Student: The target is a histidine kinase from Bacillales: MMTVKPILMGAENPEGLKLEDVLDQLCNEVAHKINKIINDPSPQAKLVVRNNQAIIEHLGAAAVLQKSSYVVLDAMKANEGPTGQPRIGNTNS

The starting nanobody, numbered sequentially along its chain, is: EVQLVESGGGLVQAGGSLRLSCVASGITLEDSLVAWYRQPPGNERDWVATIYRRTITYADSVKGRFTVSRDNAKNTLYLQMNSLEPEDTATYYCWDIGNNIWGQGTLVTVSS

Structure prediction before any mutation:
């Protein structure tokens, strides 16, 4: 197994990024790529725009799921009392 | 059916202000990646700004003069345009990038 530097925040990478922030950033960066070629009429540019639009849709769907999970995890944290447990992502569960 | 309807365009003097609206139906703007674009007469479309969730980005040419905001209760996106210049003259569109839905546009004319 190759060692890969984790991107997301967790027990092995407490300085890492939150998944919701990564998804937001990726959506914006993909939209920026579309902006760069929106006026190119070539079939190749139109295909790339179309693919990037679909990528944005998929990332948006992932972001909705992440928000749903966060609401559940936040509710669990509030019910744990003063001892506080790490979020599920922080425990690698 | 997804629809975006822009409004608020008009004639304004240089240095003036104008607020555009983009009312959405069939989608929830809070969860959508939407951009403001403009097309000056006889020219290609120019990107103005993009909003996704809490992140807003602006083209350098409008940064500091234009502000995007969203009213989630009204499912409406706004573009506040201040310190308008004749170069801002264009038809302004909102675009739901992921669904590939454009509004019909609203014309802004800035006179010197």
């Amino acid at each position: 197994m190759m060692t890969v530097k984790p991107i997301l925040m967790g027990a092995e990478n407490p300085e890492g990024l939150k998944l919701e922030d990564v998804l937001d950033q990726l959506c914006n960066e993909v939209a920026h790529k579309i902006n760069k070629i929106i006026n190119d009429p070539s079939p190749q540019a139109k295909l790339v725009v179309r693919n990037n639009q679909a990528i944005i849709e998929h990332l948006g769907a992932a972001a909705v799921l992440q928000k749903s999970s966060y609401v559940v995890l936040d509710a669990m944290k509030a019910n744990e009392g003063p001892t506080g447990q790490p979020r599920i992502g922080n425990t690698n569960s | 059916e997804v629809q975006l309807v822009e409004s608020g365009g008009g004639l304004v003097q240089a240095g003036g202000s104008l607020r555009l609206s983009c009312v959405a139906s069939g989608i929830t703007l809070e969860d959508s990646l939407v951009a403001w674009y403009r097309q000056p007469p006889g020219n290609e479309r120019d990107w103005v700004a993009t909003i996704y969730r809490r992140t807003i980005t602006y083209a350098d040419s409008v940064k500091g003069r234009f502000t995007v905001s969203r009213d989630n209760a009204k499912n409406t996106l706004y573009l506040q345009m201040n310190s308008l210049e004749p170069e801002d003259t264009a038809t302004y569109y909102c675009w739901d990038i992921g669904n590939n839905i454009w509004g019909q546009g609203t014309l802004v004319t800035v006179s010197s």

Tutor: However plausible, all the structures and binding effects here are computed, not measured.

Student: The first step combines Y52R, I97K and G98F. The binder's Tyr52 rests against the target's Asp24 and Cys27, Ile97 makes a backbone hydrogen bond to Gln53, and Gly98 hardly reaches the target. Can I order this without worrying about losing binding?

Tutor: Yes, predicted binding improves, and this becomes the reference. Arg52 forms a salt bridge with the target's Asp24, Lys97 adds a hydrogen bond to Gln53, and Phe98 lies against Cys27, Ile56 and Gly60. The binder's Asp31 also pairs with Lys67. Matched charges and a covered nonpolar patch probably help, though no single edit can take the credit.

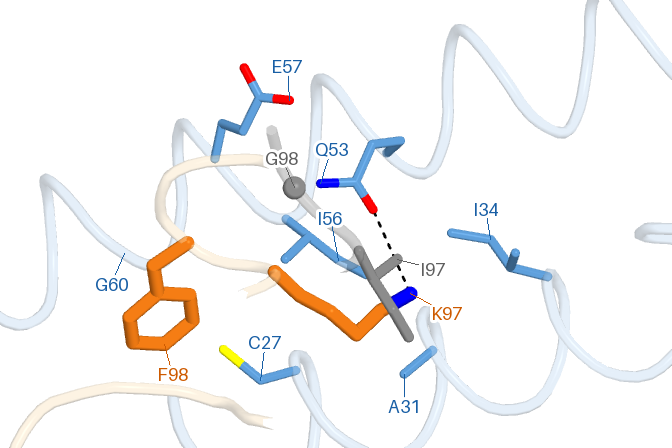
I97K and G98F near the target's Cys27, Gln53 and Ile56, with old side chains gray, new ones orange and target residues blue. These views use one predicted model apiece and draw its polar contacts as dashes; only those that persist from model to model count as bonds in the text.

Student: How would you characterise R52Y with K97Y, replacing the side chains that pair with the target's Asp24 and Gln53?

Tutor: Unfavourable: predicted binding suffers. The tyrosines hydrogen-bond to the target's Asp24 and Asn35 and add packing, but this apparently cannot repay losses that include the salt bridge.

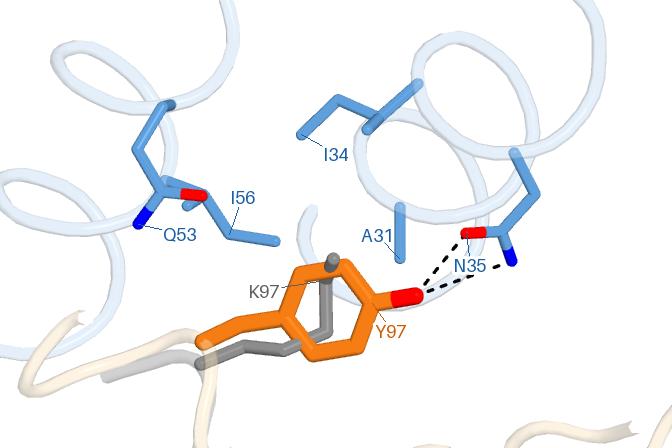
K97Y beside the target's Ala31, Ile34, Asn35, Gln53 and Ile56.

Student: The binder's Thr50 only grazes the target's Asn35. True or false: with T50I, it no longer binds as well as the reference.

Tutor: True, predicted binding is far weaker, and no reliable complex emerges. So slight a contact explains little, though a larger, nonpolar side chain may not fit there.

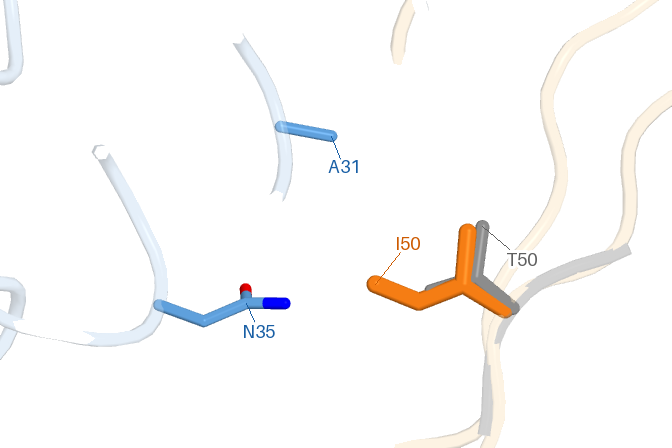
T50I near the target's Ala31 and Asn35.

Student: The binder's Leu33 sits against the target's Cys27 and Ile56. Would L33Y leave binding unaffected?

Tutor: No, predicted binding drops sharply, with no dependable placement on the target. The ring may be too bulky for this spot.

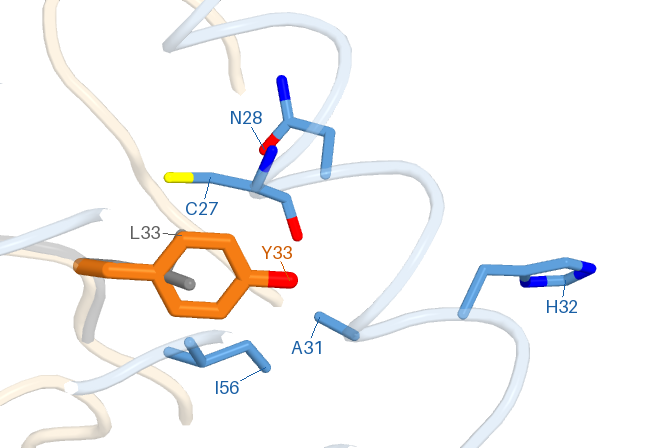
L33Y near the target's Cys27, Ala31 and Ile56.

Student: The binder's Trp95 leans on the target's Gln53. Does W95Q make a stronger or weaker binder?

Tutor: A stronger one, by prediction, and it becomes the reference. Gln95 scarcely meets Gln53, while the binder's Lys97 loses a hydrogen bond there and its Asn100 lets go of Glu57. These contacts do not explain the gain.

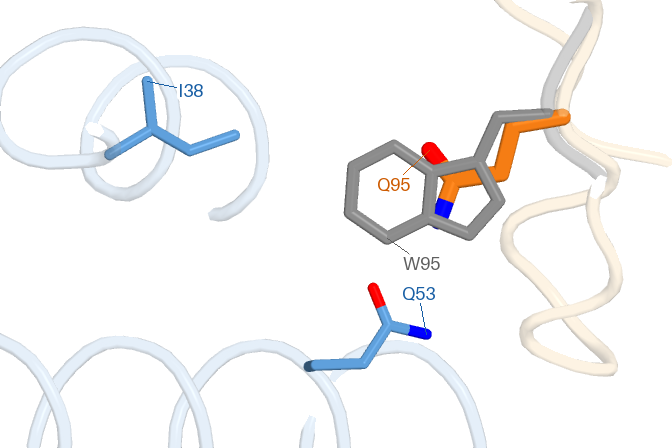
W95Q near the target's Ile38 and Gln53.

Student: Can I safely order L33N with R53F? The binder's Leu33 touches the target's Cys27 and Ile56, and Arg53 forms a salt bridge with Asp24.

Tutor: No, binding is expected to fall steeply, and no credible complex forms. Making a nonpolar contact polar could hurt, as could removing the charge pair.

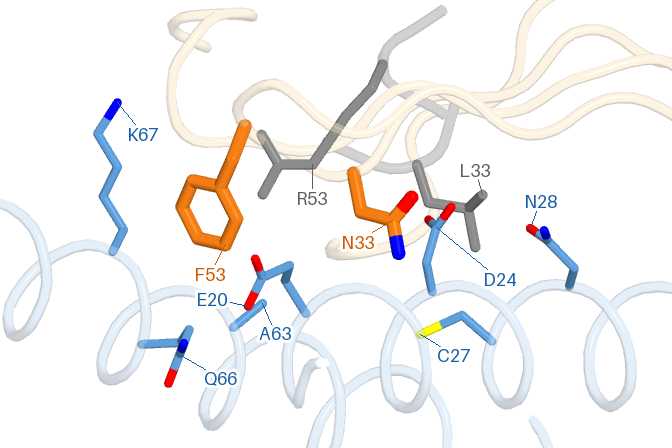
L33N and R53F near the target's Asp24, Cys27 and Asn28.

Student: What is the effect of F98R, where the binder's ring covers the target's Cys27, Ile56 and Gly60?

Tutor: Very unfavourable in the prediction, with no trustworthy binding position. A charged side chain probably suits this nonpolar patch poorly.

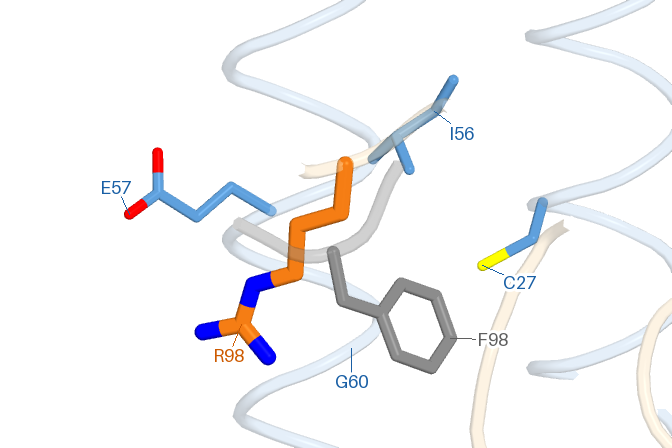
F98R near the target's Cys27, Ile56, Glu57 and Gly60.

Student: F98W changes that same ring, and N100V replaces a residue resting on the target's Gln53. True or false: together they bind less well than the reference.

Tutor: True, far less well by prediction, and the binder cannot be placed reliably. Tryptophan may be too large, or valine may lack a useful polar group.

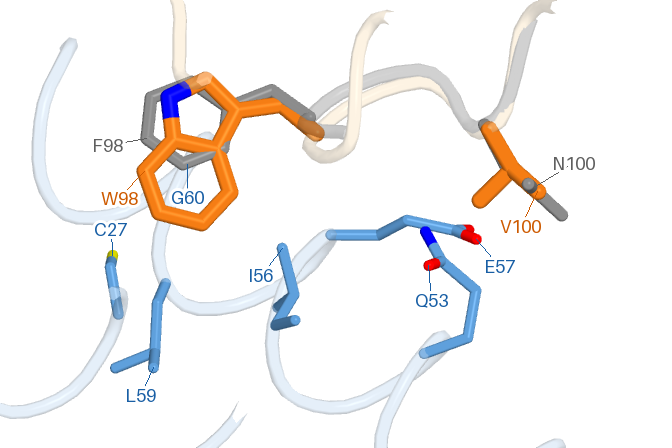
F98W and N100V near the target's Cys27, Gln53, Ile56 and Glu57.

Student: Would L33M with I56P leave binding unaffected? Leu33 contacts the target's Cys27 and Ile56, while the binder's own Ile56 has no lasting contact.

Tutor: No, predicted binding rises, making this the reference. Met33 lies against the target's Cys27 and Asn28, and Pro56 still makes no stable contact. The binder's Arg53 gains a salt bridge to Asp21, Gln95 hydrogen-bonds to Gln53, and Asn100 touches Glu57 again, though Arg45 loses its backbone bond to Asn39. Flexible methionine may fit better, or proline may stiffen CDR2; the two are not separated.

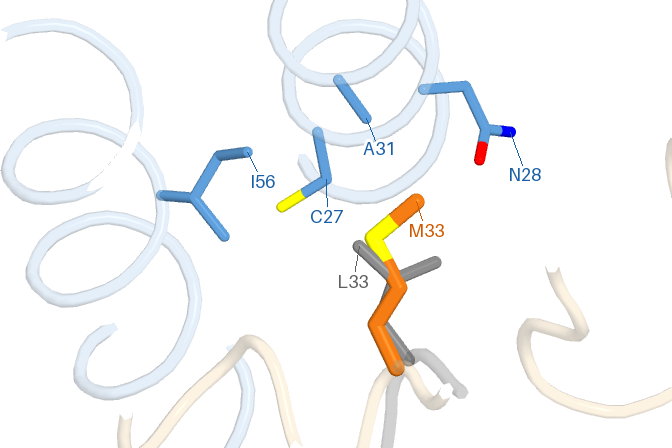
L33M beside the target's Cys27, Asn28, Ala31 and Ile56.

Student: The binder's Arg52 pairs with the target's Asp24. Is R52Y alone stronger or weaker than the reference?

Tutor: Much weaker, by prediction. The binder sits differently, with Tyr52 against the target's Cys27 and Gly60. This suggests the salt bridge helps hold its orientation.

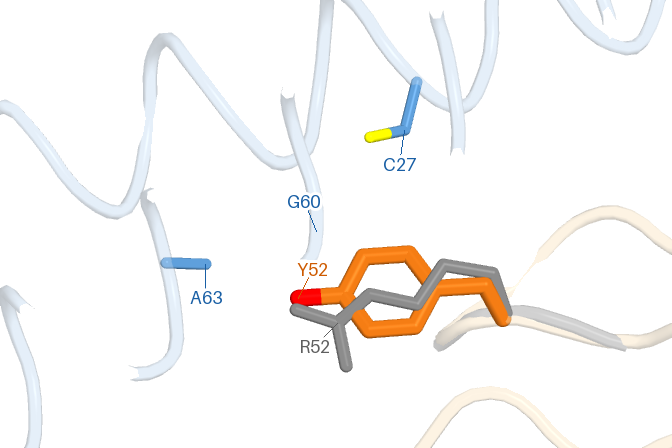
R52Y with the target's Cys27, Gly60 and Ala63.

Student: Can I order D31Y, K97E and F98Y together without losing binding? The binder's Asp31 pairs with the target's Lys67, Lys97 contacts Gln53 and Ile56, and Phe98 covers the nonpolar patch.

Tutor: No, predicted binding falls greatly, leaving no convincing complex. The lost salt bridge, the reversed charge and the hydroxyl added at the patch could each contribute.

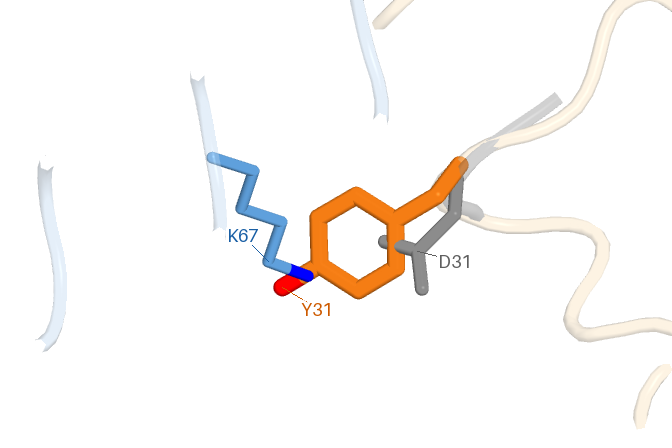
D31Y near the target's Lys67.

Student: How about K97Y with F98R? Both original residues touch the target's Ile56, and Lys97 bonds to Gln53 through its backbone.

Tutor: Strongly unfavourable for predicted binding, with no reliable arrangement. F98R does similar damage alone, so it may be explanation enough.

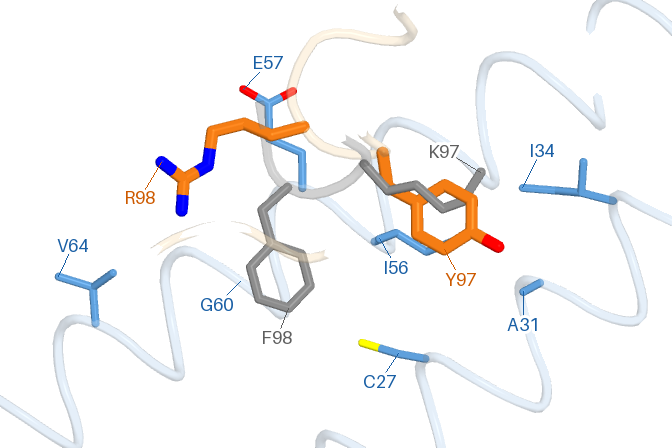
K97Y and F98R near the target's Cys27, Ile34, Ile56 and Gly60.

Student: The binder's Arg53 pairs with the target's Asp21 and Asp24, and Phe98 lies on the patch. True or false: R53S with F98Y binds less well.

Tutor: True, predicted binding is far weaker. Tyr98 keeps the ring's contacts, but Ser53 has no lasting partner. The lost salt bridges are the likelier cause, though the hydroxyl on Tyr98 may also cost something.

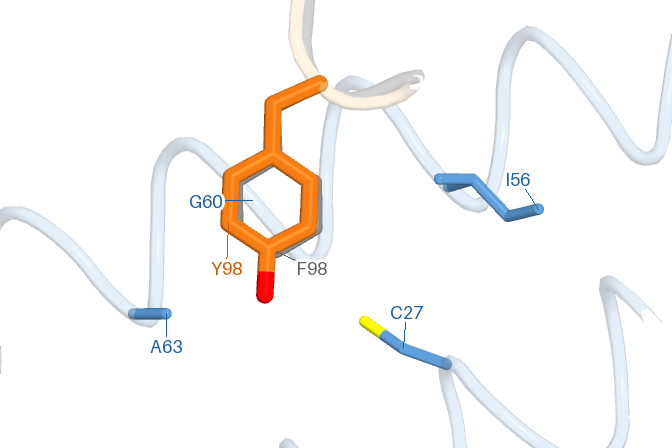
F98Y beside the target's Cys27, Ile56, Gly60 and Ala63.

Student: The binder's Asn100 rests on the target's Gln53 and Glu57. Would N100L leave binding unaffected?

Tutor: No, predicted binding drops heavily. Leu100 touches the same residues, but the binder's Gln95 loses its hydrogen bond to Gln53. These polar surroundings may prefer an amide, though the contacts hardly account for so large a fall.

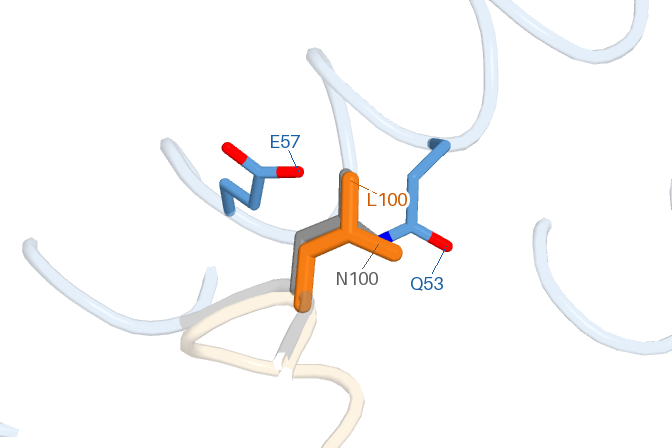
N100L beside the target's Gln53 and Glu57.

Student: The binder's Asp31 pairs with the target's Lys67, and Arg52 with Asp24. Is D31E with R52N stronger or weaker?

Tutor: Weaker, by prediction. Glu31 keeps the salt bridge, while Asn52 leaves the target's Asp24 and hydrogen-bonds to Asn28. That neutral bond is probably a poor substitute for the charge pair.

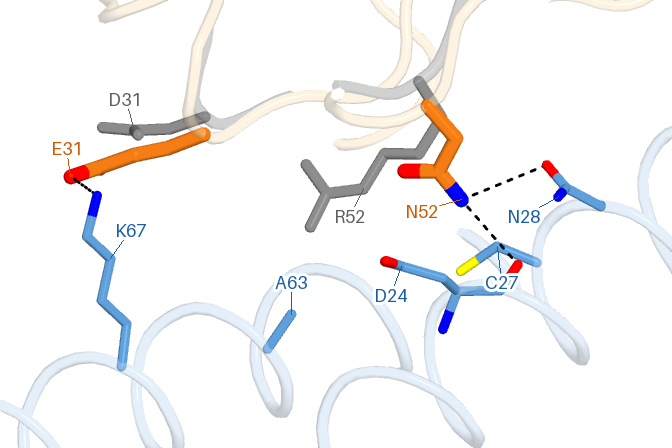
R52N and D31E near the target's Asp24, Asn28 and Lys67.

Student: Can I safely order D31T, R52G and F98H? They replace those same charged residues and the ring on the target's Cys27, Ile56 and Gly60.

Tutor: No, expected binding is far weaker, with no dependable complex. Removing both charges while making the ring more polar probably takes away too much support.

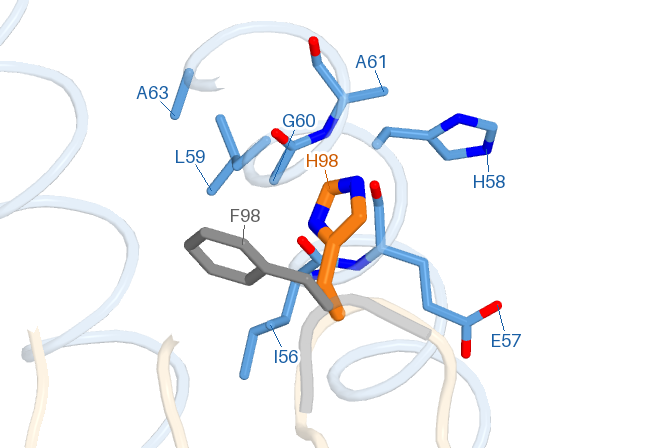
F98H near the target's Ile56, Glu57 and Gly60.

Student: Which design is best overall?

Tutor: The one carrying L33M, Y52R, I56P, W95Q, I97K and G98F. It is predicted to bind far better than the start, with a confidently modelled interface: EVQLVESGGGLVQAGGSLRLSCVASGITLEDSMVAWYRQPPGNERDWVATIRRRTPTYADSVKGRFTVSRDNAKNTLYLQMNSLEPEDTATYYCQDKFNNIWGQGTLVTVSS

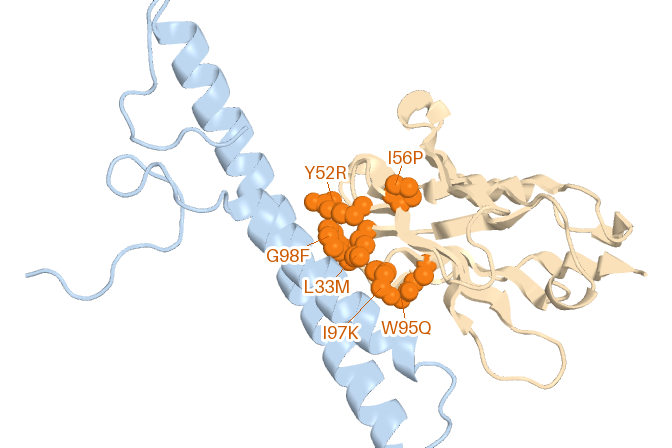
The whole final complex, with the target pale blue, the binder pale orange and side chains that differ from the start as orange spheres.

Student: What does this target want from a binder?

Tutor: The predictions favour matched charges beside a well-fitted nonpolar contact. Arginines at binder positions 52 and 53 meet the target's Asp24, with Arg53 also reaching Asp21, and an acidic residue at 31 faces Lys67. Phenylalanine at 98 covers the target's Cys27, Ile56 and Gly60, while a medium-sized nonpolar side chain at 33, methionine or leucine, adjoins Cys27.

Around the target's Gln53, they favour the binder's polar Gln95, Lys97 and Asn100. The framework's Tyr37, Glu44 and Trp47, never edited, contact the target's Asn35, Ile38 and Asn39.

They disfavour losing either arginine, tyrosine at 33, isoleucine at 50, leucine at 100 and arginine at 98. Every other replacement for Phe98 also fares badly, although only alongside other edits.